The target is an HTH marR-type domain-containing protein from Bacteroidaceae.

Target sequence: MKTICMMRDLYKALAEFEAQFEKEYDLSLNEAMILCALQEAKEEMTSTALSARTGMAASHTSKVIRAVEEKELIKRALGKTDKRQMYFSLTPKGKERLKELNLEKVEVPERLKGVISE

Starting binder sequence: GAEEAEVAVTILELMMRNPKEYPRSSFLFELLLIRGLRILLLAFIAIEDDDEDDDDEESARNRPSLRALPRSTKRRLRRVFRASFFQ

In silico complex, binder last:
């Protein structure tokens, strides 16, 4: 069966894509996911909402939030209605960085295009 | 390891069930798919090779430990993988 060979080839292609992505943009894939989730949201998001949206565990979500915050790509603020909750949103720098990610310069491996196009 | 595989299965199942919330045209969908698929592929390869008790140091460092996964999680993993690659 060629299924296991195809899976190993696709795994290698995905690992290569992640390495190229991180080199080009100085962001991990998880960091980019946090930024994209905030971009798609109409409102600020809590860490719990970001965890749910991105499918990362709570402890991992907190680490990724800290990383993008240290890069000044997001900011935190107390909620306007519930001042006991911390909310996160994109900074102008974060929004600009996302425009770069949405450019056609991001190369998607050919083997993924069939999976994504479905 | 095992926690990552369970989370990856869960998010991919959610993406497939909720196309309005996770439109396939969005960049977020592409990123989630890439990460989830990488985790699933590694987990699936490890499950198919689960008779590898003869470890050398280099093989052990390069493989995730998924032997502790519940049987129900392994079944979910295989189901999601088939839906993603073999529908």
């Amino acid at each position: 069966m060629k299924t296991i060979c195809m899976m190993r080839d696709l795994y290698k292609a995905l690992a290569e894509f992640e390495a190229q992505f991180e080199k080009e943009y100085d962001l991990s894939l998880n960091e980019a996911m946090i930024l994209c989730a905030l971009q798609e949201a109409k409102e600020e998001m809590t860490s719990t909402a970001l965890s749910a949206r991105t499918g990362m565990a709570a402890s991992h979500t907190s680490k990724v939030i800290r990383a993008v915050e240290e890069k000044e790509l997001i900011k935190r603020a107390l909620g306007k209605t519930d001042k006991r909750q911390m909310y996160f949103s994109l900074t102008p720098k974060g929004k600009e960085r996302l425009k770069e990610l949405n450019l056609e310069k991001v190369e998607v491996p050919e083997r993924l295009k069939g999976v994504i196009s479905e | 390891g095992a926690e990552e595989a369970e989370v990856a299965v869960t998010i991919l199942e959610l993406m497939m069930r909720n196309p309005k919330e996770y439109p396939r045209s969005s960049f977020l969908f592409e990123l989630l798919l890439i990460r989830g698929l990488r985790i699933l592929l590694l987990a699936f390869i490890a499950i198919e090779d689960d008779d590898e008790d003869d470890d050398d140091e280099e093989s052990a460092r390069n493989r995730p430990s998924l032997r502790a996964l519940p049987r129900s999680t392994k079944r979910r993993l295989r189901r999601v993988f088939r839906a993603s690659f073999f529908q």

All structures and binding effects described here are computed by a structure prediction model, and none is measured in a laboratory.

## Design 1: R35L

What happens when leucine replaces Arg35 in the binder's second helix?

R35L is predicted to diminish binding greatly and is dropped. The arginine lies against target Met33 and hydrogen bonds to Asn30 and the Thr54 backbone. Leucine's side chain cannot form such bonds, which may be why the mutant has no reliable placement on the target.

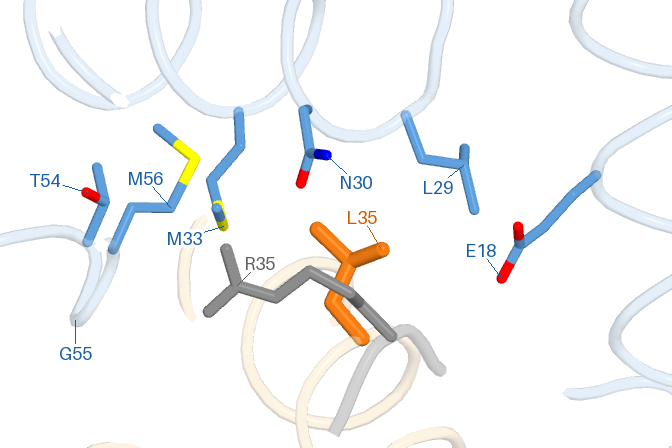
R35L, with the old side chain in gray, the new one in orange, and target residues including Asn30, Met33 and Thr54 in blue. Dashes in these pictures mark polar contacts in a single prediction; the text follows the consensus of the predictions, so the two can differ.

## Design 2: L28F

How does an aromatic ring fare at binder position 28, in the same helix?

L28F is inferior by the score, so leucine stays. Leu28 nestles among target Met33, Cys36, Ala37, Glu40 and Arg53. Phenylalanine may be too bulky for that space, though its modelled position is too uncertain to tell.

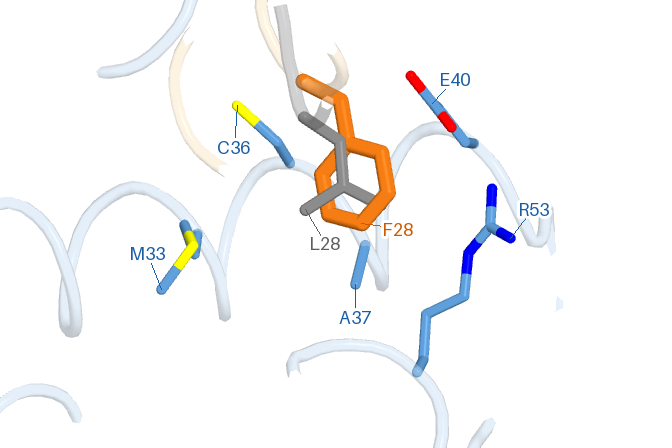
L28F with target Met33, Cys36, Ala37, Glu40 and Arg53.

## Design 3: I11L

Does side chain branching matter at Ile11, in the binder's first helix?

I11L is predicted to be tolerated, with no gain, and is not kept. Isoleucine rests on target Thr54 and Gly55, whereas leucine only grazes the stretch from Ala52 to Gly55. Close packing here seems to contribute little.

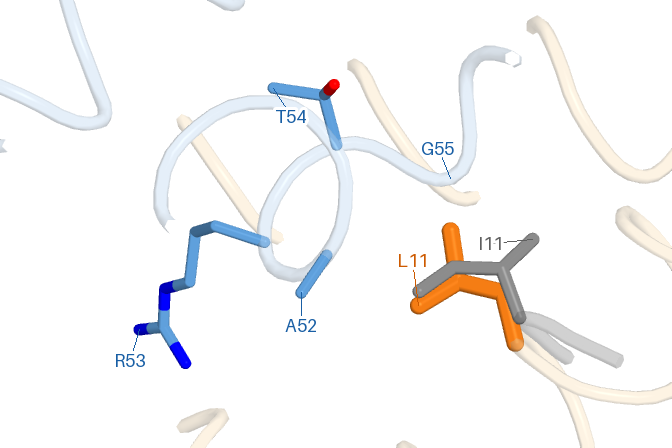
I11L beside target residues Ala52 through Gly55.

## Design 4: D49E

What does lengthening the binder's loop residue Asp49 to glutamate do?

D49E leaves the score about level, and aspartate remains. Both acids form a salt bridge with target Arg8, so the pairing appears to accommodate either length.

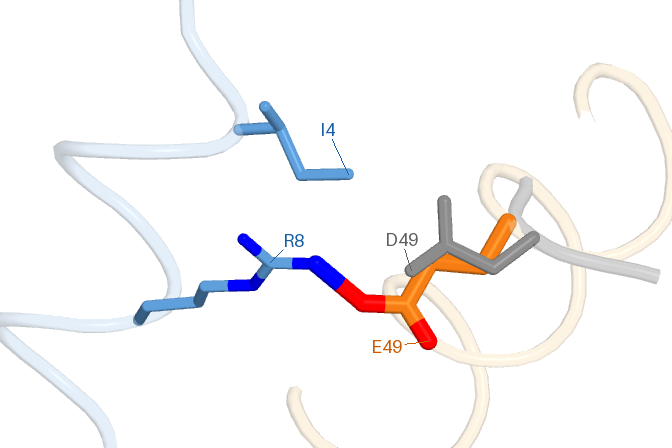
D49E with target Ile4 and Arg8.

## Design 5: L42I

How does isoleucine compare with Leu42 in the binder's second helix?

L42I is neither favored nor disfavored by the calculation and is set aside. Either isomer presses against target Tyr11, presumably offering its ring a similar hydrophobic surface.

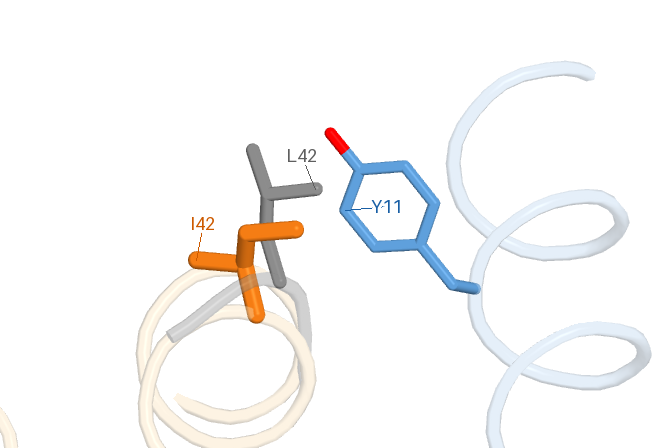
L42I next to target Tyr11.

## Design 6: R24N

What follows when the binder's loop residue Arg24 becomes asparagine?

R24N is predicted to diminish binding and is discarded. Arg24 lies against target Glu118, at the end of the chain. A shorter, neutral residue might lose that contact, but the model cannot place this mutant firmly enough to show it.

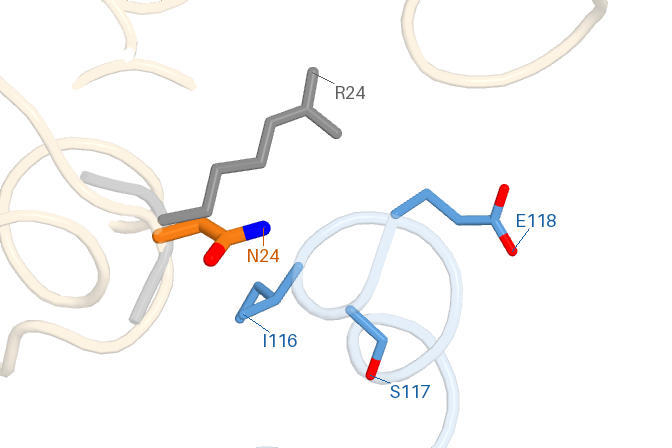
R24N with target Ile116, Ser117 and Glu118.

## Design 7: L31W

What is the effect of tryptophan in place of Leu31, in the binder's second helix?

L31W is predicted to be severely damaging, leaving the starting binder as the best design so far. Leu31 fits against target Leu29, Ala32 and Met33. No dependable bound arrangement emerges for the mutant, possibly because an indole ring needs much more room than this patch offers.

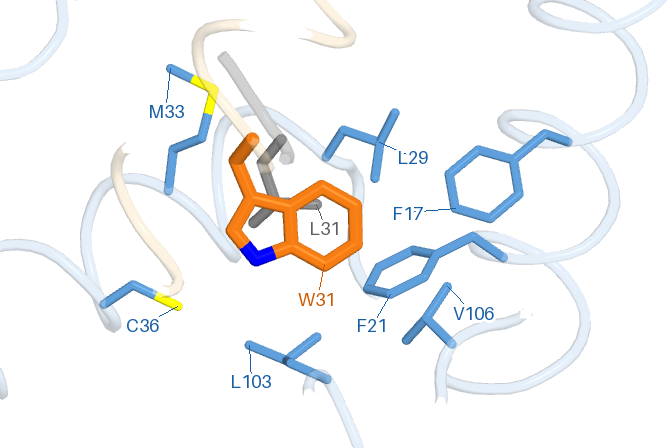
L31W among target residues including Phe17, Leu29, Met33 and Cys36.

## Design 8: F44M

How does methionine fare in place of Phe44, farther along the binder's second helix?

F44M is superior by the score and is carried forward. Both residues contact target Met7, so the contacts alone do not explain the gain. Flexible methionine may settle against that neighbor more easily than a rigid ring does.

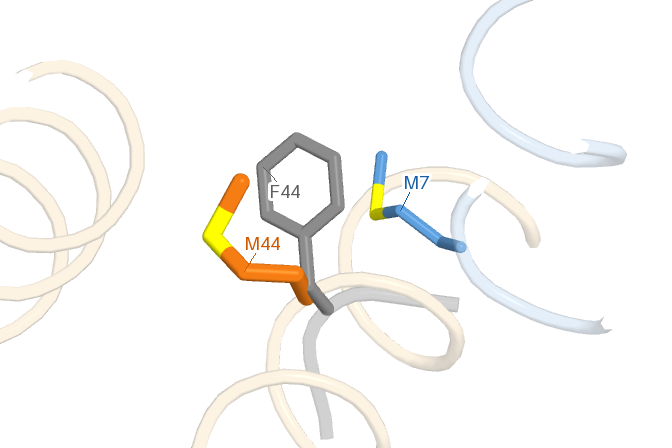
F44M beside target Met7.

## Design 9: S59I

What happens when Ser59, in the binder's third helix, becomes isoleucine?

S59I is predicted to boost binding greatly and joins F44M in the best design so far. Serine has no consistent partner on the target, whereas isoleucine leans on target Tyr11, plausibly burying more of its ring.

Other contacts shift too. Binder Ile45 now reaches target Tyr11, binder Asp51 gains a backbone hydrogen bond with target Arg8, and binder Asp49 takes over from Glu48 in touching target Ile4. These shifts may contribute to the gain.

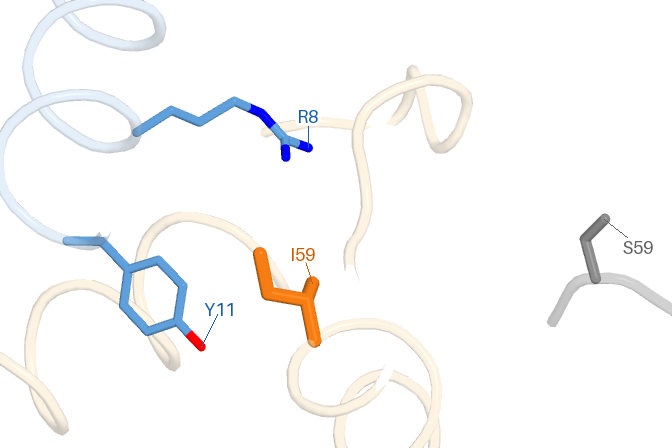
S59I with target Arg8 and Tyr11, the old binder overlaid on the new pose.

## Design 10: R63K

Does it matter whether binder position 63, also in the third helix, holds arginine or lysine?

R63K makes little difference to the score and is not adopted. Lysine still puts a positive charge near target Arg8, so any repulsion probably persists. Hydrogen bonds from binder Arg35 to the target Thr54 backbone and from binder Asp56 to target Tyr11 disappear without evident cost.

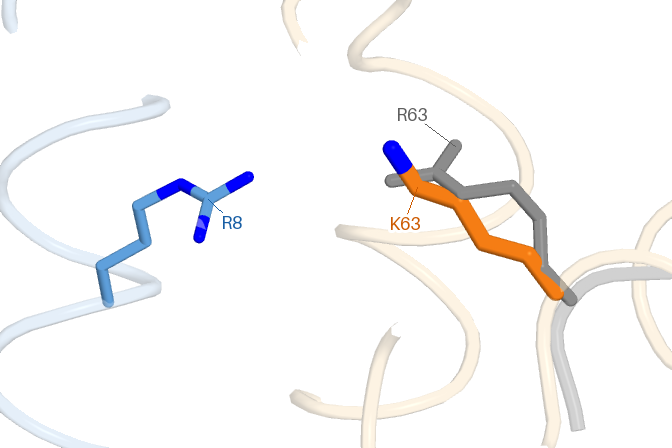
R63K near target Arg8.

## Design 11: S84I

What does isoleucine do in place of Ser84, in the binder's fourth helix?

S84I is predicted to be neutral, so serine stays. Serine only brushes target Val115 and Ile116, and isoleucine only brushes Val115, while binder Phe86 loses contact with target Met6. The added hydrophobic group apparently finds little surface to cover.

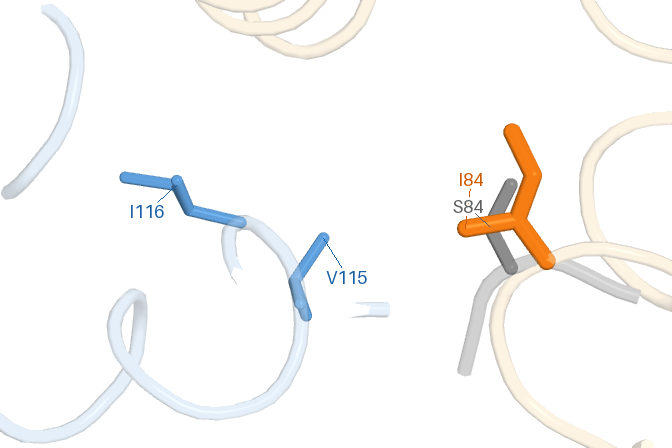
S84I with target Val115 and Ile116.

## Design 12: I45W

How does the interface respond when Ile45, in the binder's second helix, becomes tryptophan?

The calculation strongly disfavors I45W, and it is rejected. Isoleucine sits against target Met7, Arg8 and Tyr11, but tryptophan merely skims Ile4 and Met7. Target Arg8 also loses its salt bridge with binder Asp49 and its hydrogen bond with binder Asp51. The large ring seems to fit poorly, and new contacts elsewhere, such as binder Glu48 against target Met7, do not compensate.

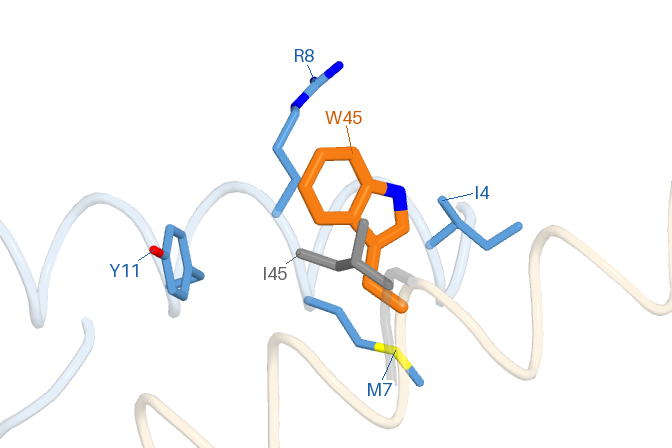
I45W with target Ile4, Met7, Arg8 and Tyr11.

## Design 13: E21K

What comes of reversing the charge on the binder's loop residue Glu21?

E21K is predicted to be tolerated but brings no advantage, and glutamate is retained. Both versions hydrogen bond to target Arg53 through their backbone, which likely explains why the side chain's charge matters little.

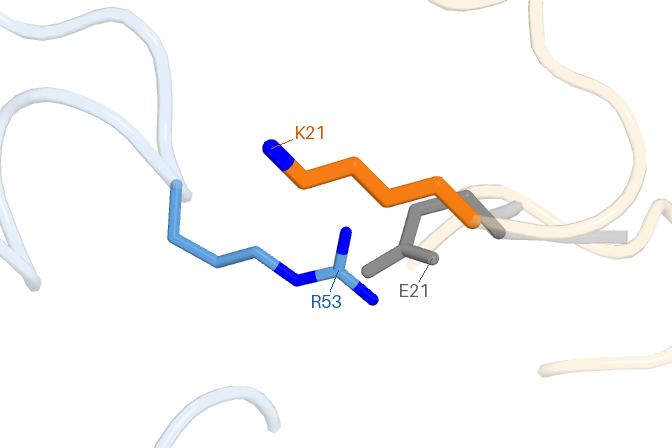
E21K beside target Arg53.

## Design 14: R35K

How does lysine compare with the binder's Arg35?

R35K is about equal by the score and is not taken forward. In the best design so far, Arg35 touches target Leu29 and Met33 and hydrogen bonds to Asn30 and the backbones of Thr54 and Gly55. Lysine keeps the packing but trades those bonds for a salt bridge with target Glu18, while binder Ser26 gains a hydrogen bond to target Glu40. The new polar contacts may offset the lost ones.

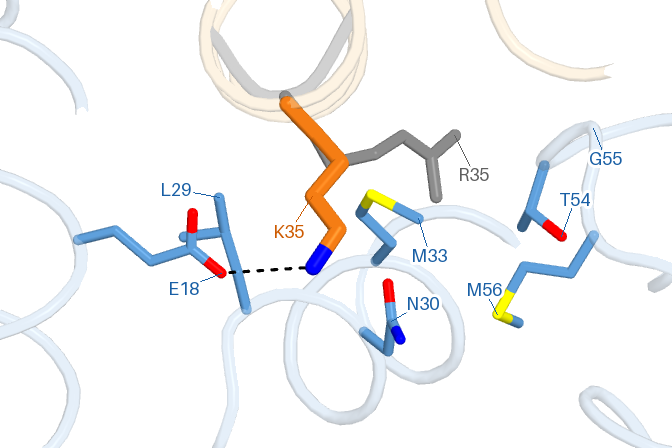
R35K amid target residues including Glu18, Asn30, Thr54 and Gly55.

## Design 15: Y22F

What happens when the binder's loop residue Tyr22 loses its hydroxyl?

Y22F leaves predicted binding essentially unchanged, and tyrosine stays. Either ring rests on target Arg53, suggesting that the hydroxyl is dispensable. Among other shifts, binder Phe27 exchanges target Val106 for Leu103, and binder Glu4 meets target His60.

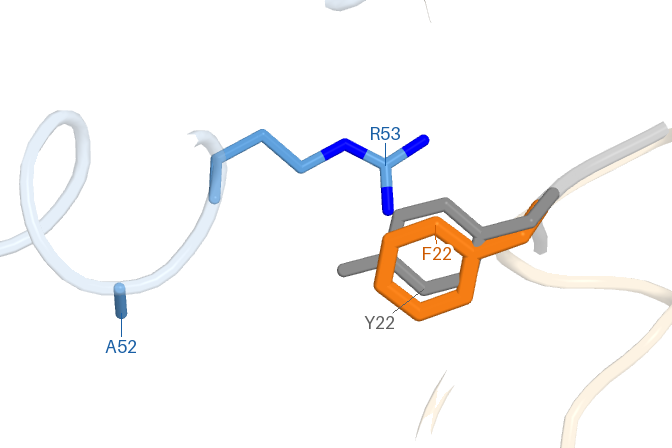
Y22F with target Ala52 and Arg53.

## Design 16: R35L

How does leucine fare at position 35 now that the binder carries F44M and S59I?

R35L is inferior by the score to the best design so far, so arginine remains. Leucine contacts target Leu29, Asn30 and Met33 but makes none of arginine's hydrogen bonds. Despite a few new contacts elsewhere, binder Leu28 parts from target Met33, and binder Leu31 from target Leu29. Since lysine is tolerated, this site seems to need a long side chain with a charged or hydrogen-bonding tip.

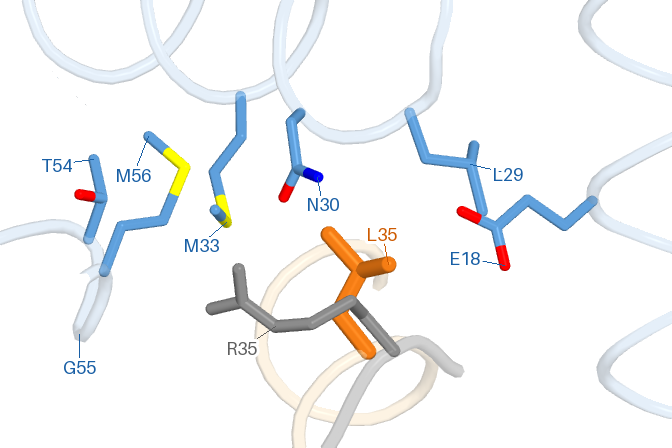
R35L with target residues including Leu29, Asn30 and Met33.

## Design 17: I45K

What is the effect of lysine in place of the binder's Ile45?

I45K is predicted to be highly damaging and is dropped. Lysine gives up isoleucine's contacts with target Met7, Arg8 and Tyr11 and scarcely reaches Ile4. Binder Met44 separates from target Met7, and target Arg8 loses its salt bridge with binder Asp49 while gaining one with Asp54. A positive charge probably suits neither the hydrophobic patch nor the nearby arginine. Together with I45W, this points to a need for a compact, nonpolar residue.

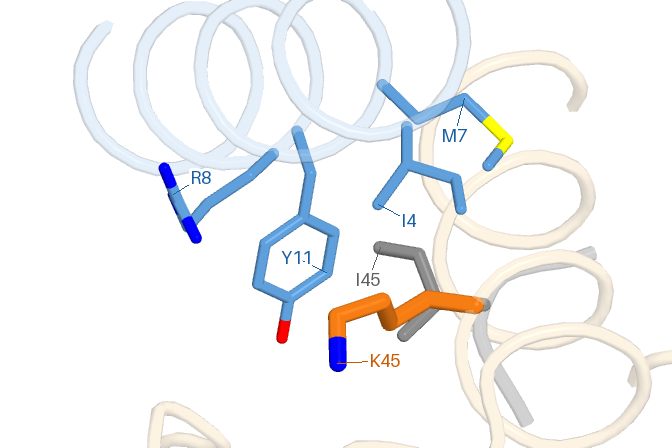
I45K with target Ile4, Met7, Arg8 and Tyr11.

## Design 18: R24Y

What does tyrosine do in place of the binder's loop residue Arg24?

R24Y is disfavored by the calculation and is not kept. In the best design so far, Arg24 touches target Ser117 and hydrogen bonds to its backbone. Tyrosine lies against target Arg53 instead, which loses its contacts with binder Glu21 and Tyr22. Binder Arg35 also loses its bond to target Gly55. With asparagine disfavored too, arginine's reach toward the end of the target chain appears useful.

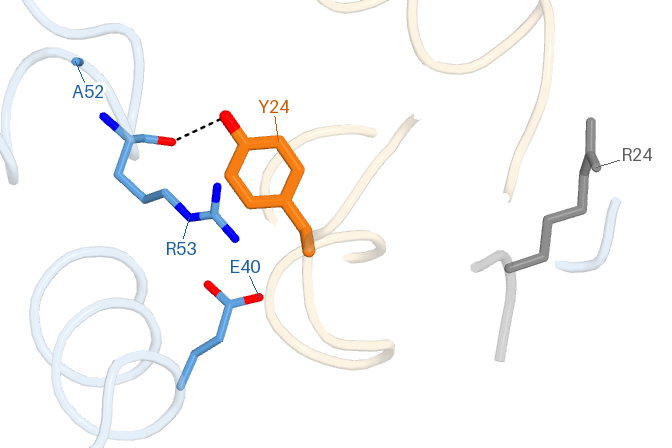
R24Y with target Glu40, Ala52 and Arg53, the old binder overlaid on the new pose.

## What the predictions favor

The best design overall carries F44M and S59I. It is far superior to the start by the score, and its interface is modelled with confidence.

Final binder sequence: GAEEAEVAVTILELMMRNPKEYPRSSFLFELLLIRGLRILLLAMIAIEDDDEDDDDEEIARNRPSLRALPRSTKRRLRRVFRASFFQ

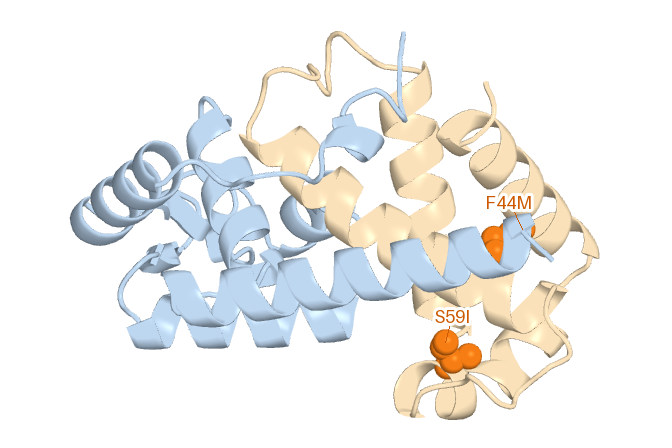
The final complex, with the target in pale blue, the binder in pale orange, and the side chains changed by F44M and S59I as orange spheres.

The predictions favor an interface carried by the binder's second helix, with moderately sized hydrophobic residues: Leu28 and Leu31 around target Met33, and Leu41, Met44 and Ile45 around target Met7. From the third helix, a nonpolar residue at binder position 59 is predicted to be advantageous, apparently because it reaches target Tyr11.

Polar contacts complete the modelled interface. Binder position 35 does best with arginine or lysine, and position 24 with arginine. Either acid at binder position 49 pairs with target Arg8. Binder Arg38 forms a salt bridge with target Glu18, though no mutation tests its importance.

The calculations argue against aromatic bulk at binder positions 28, 31 and 45, lysine at 45, leucine at 35, and asparagine or tyrosine at 24. The mutations tried at 11, 21, 22, 42, 63 and 84 make little predicted difference. Added hydrophobic surface seems to help only where it reaches the target, fits the available space and preserves the polar contacts that matter.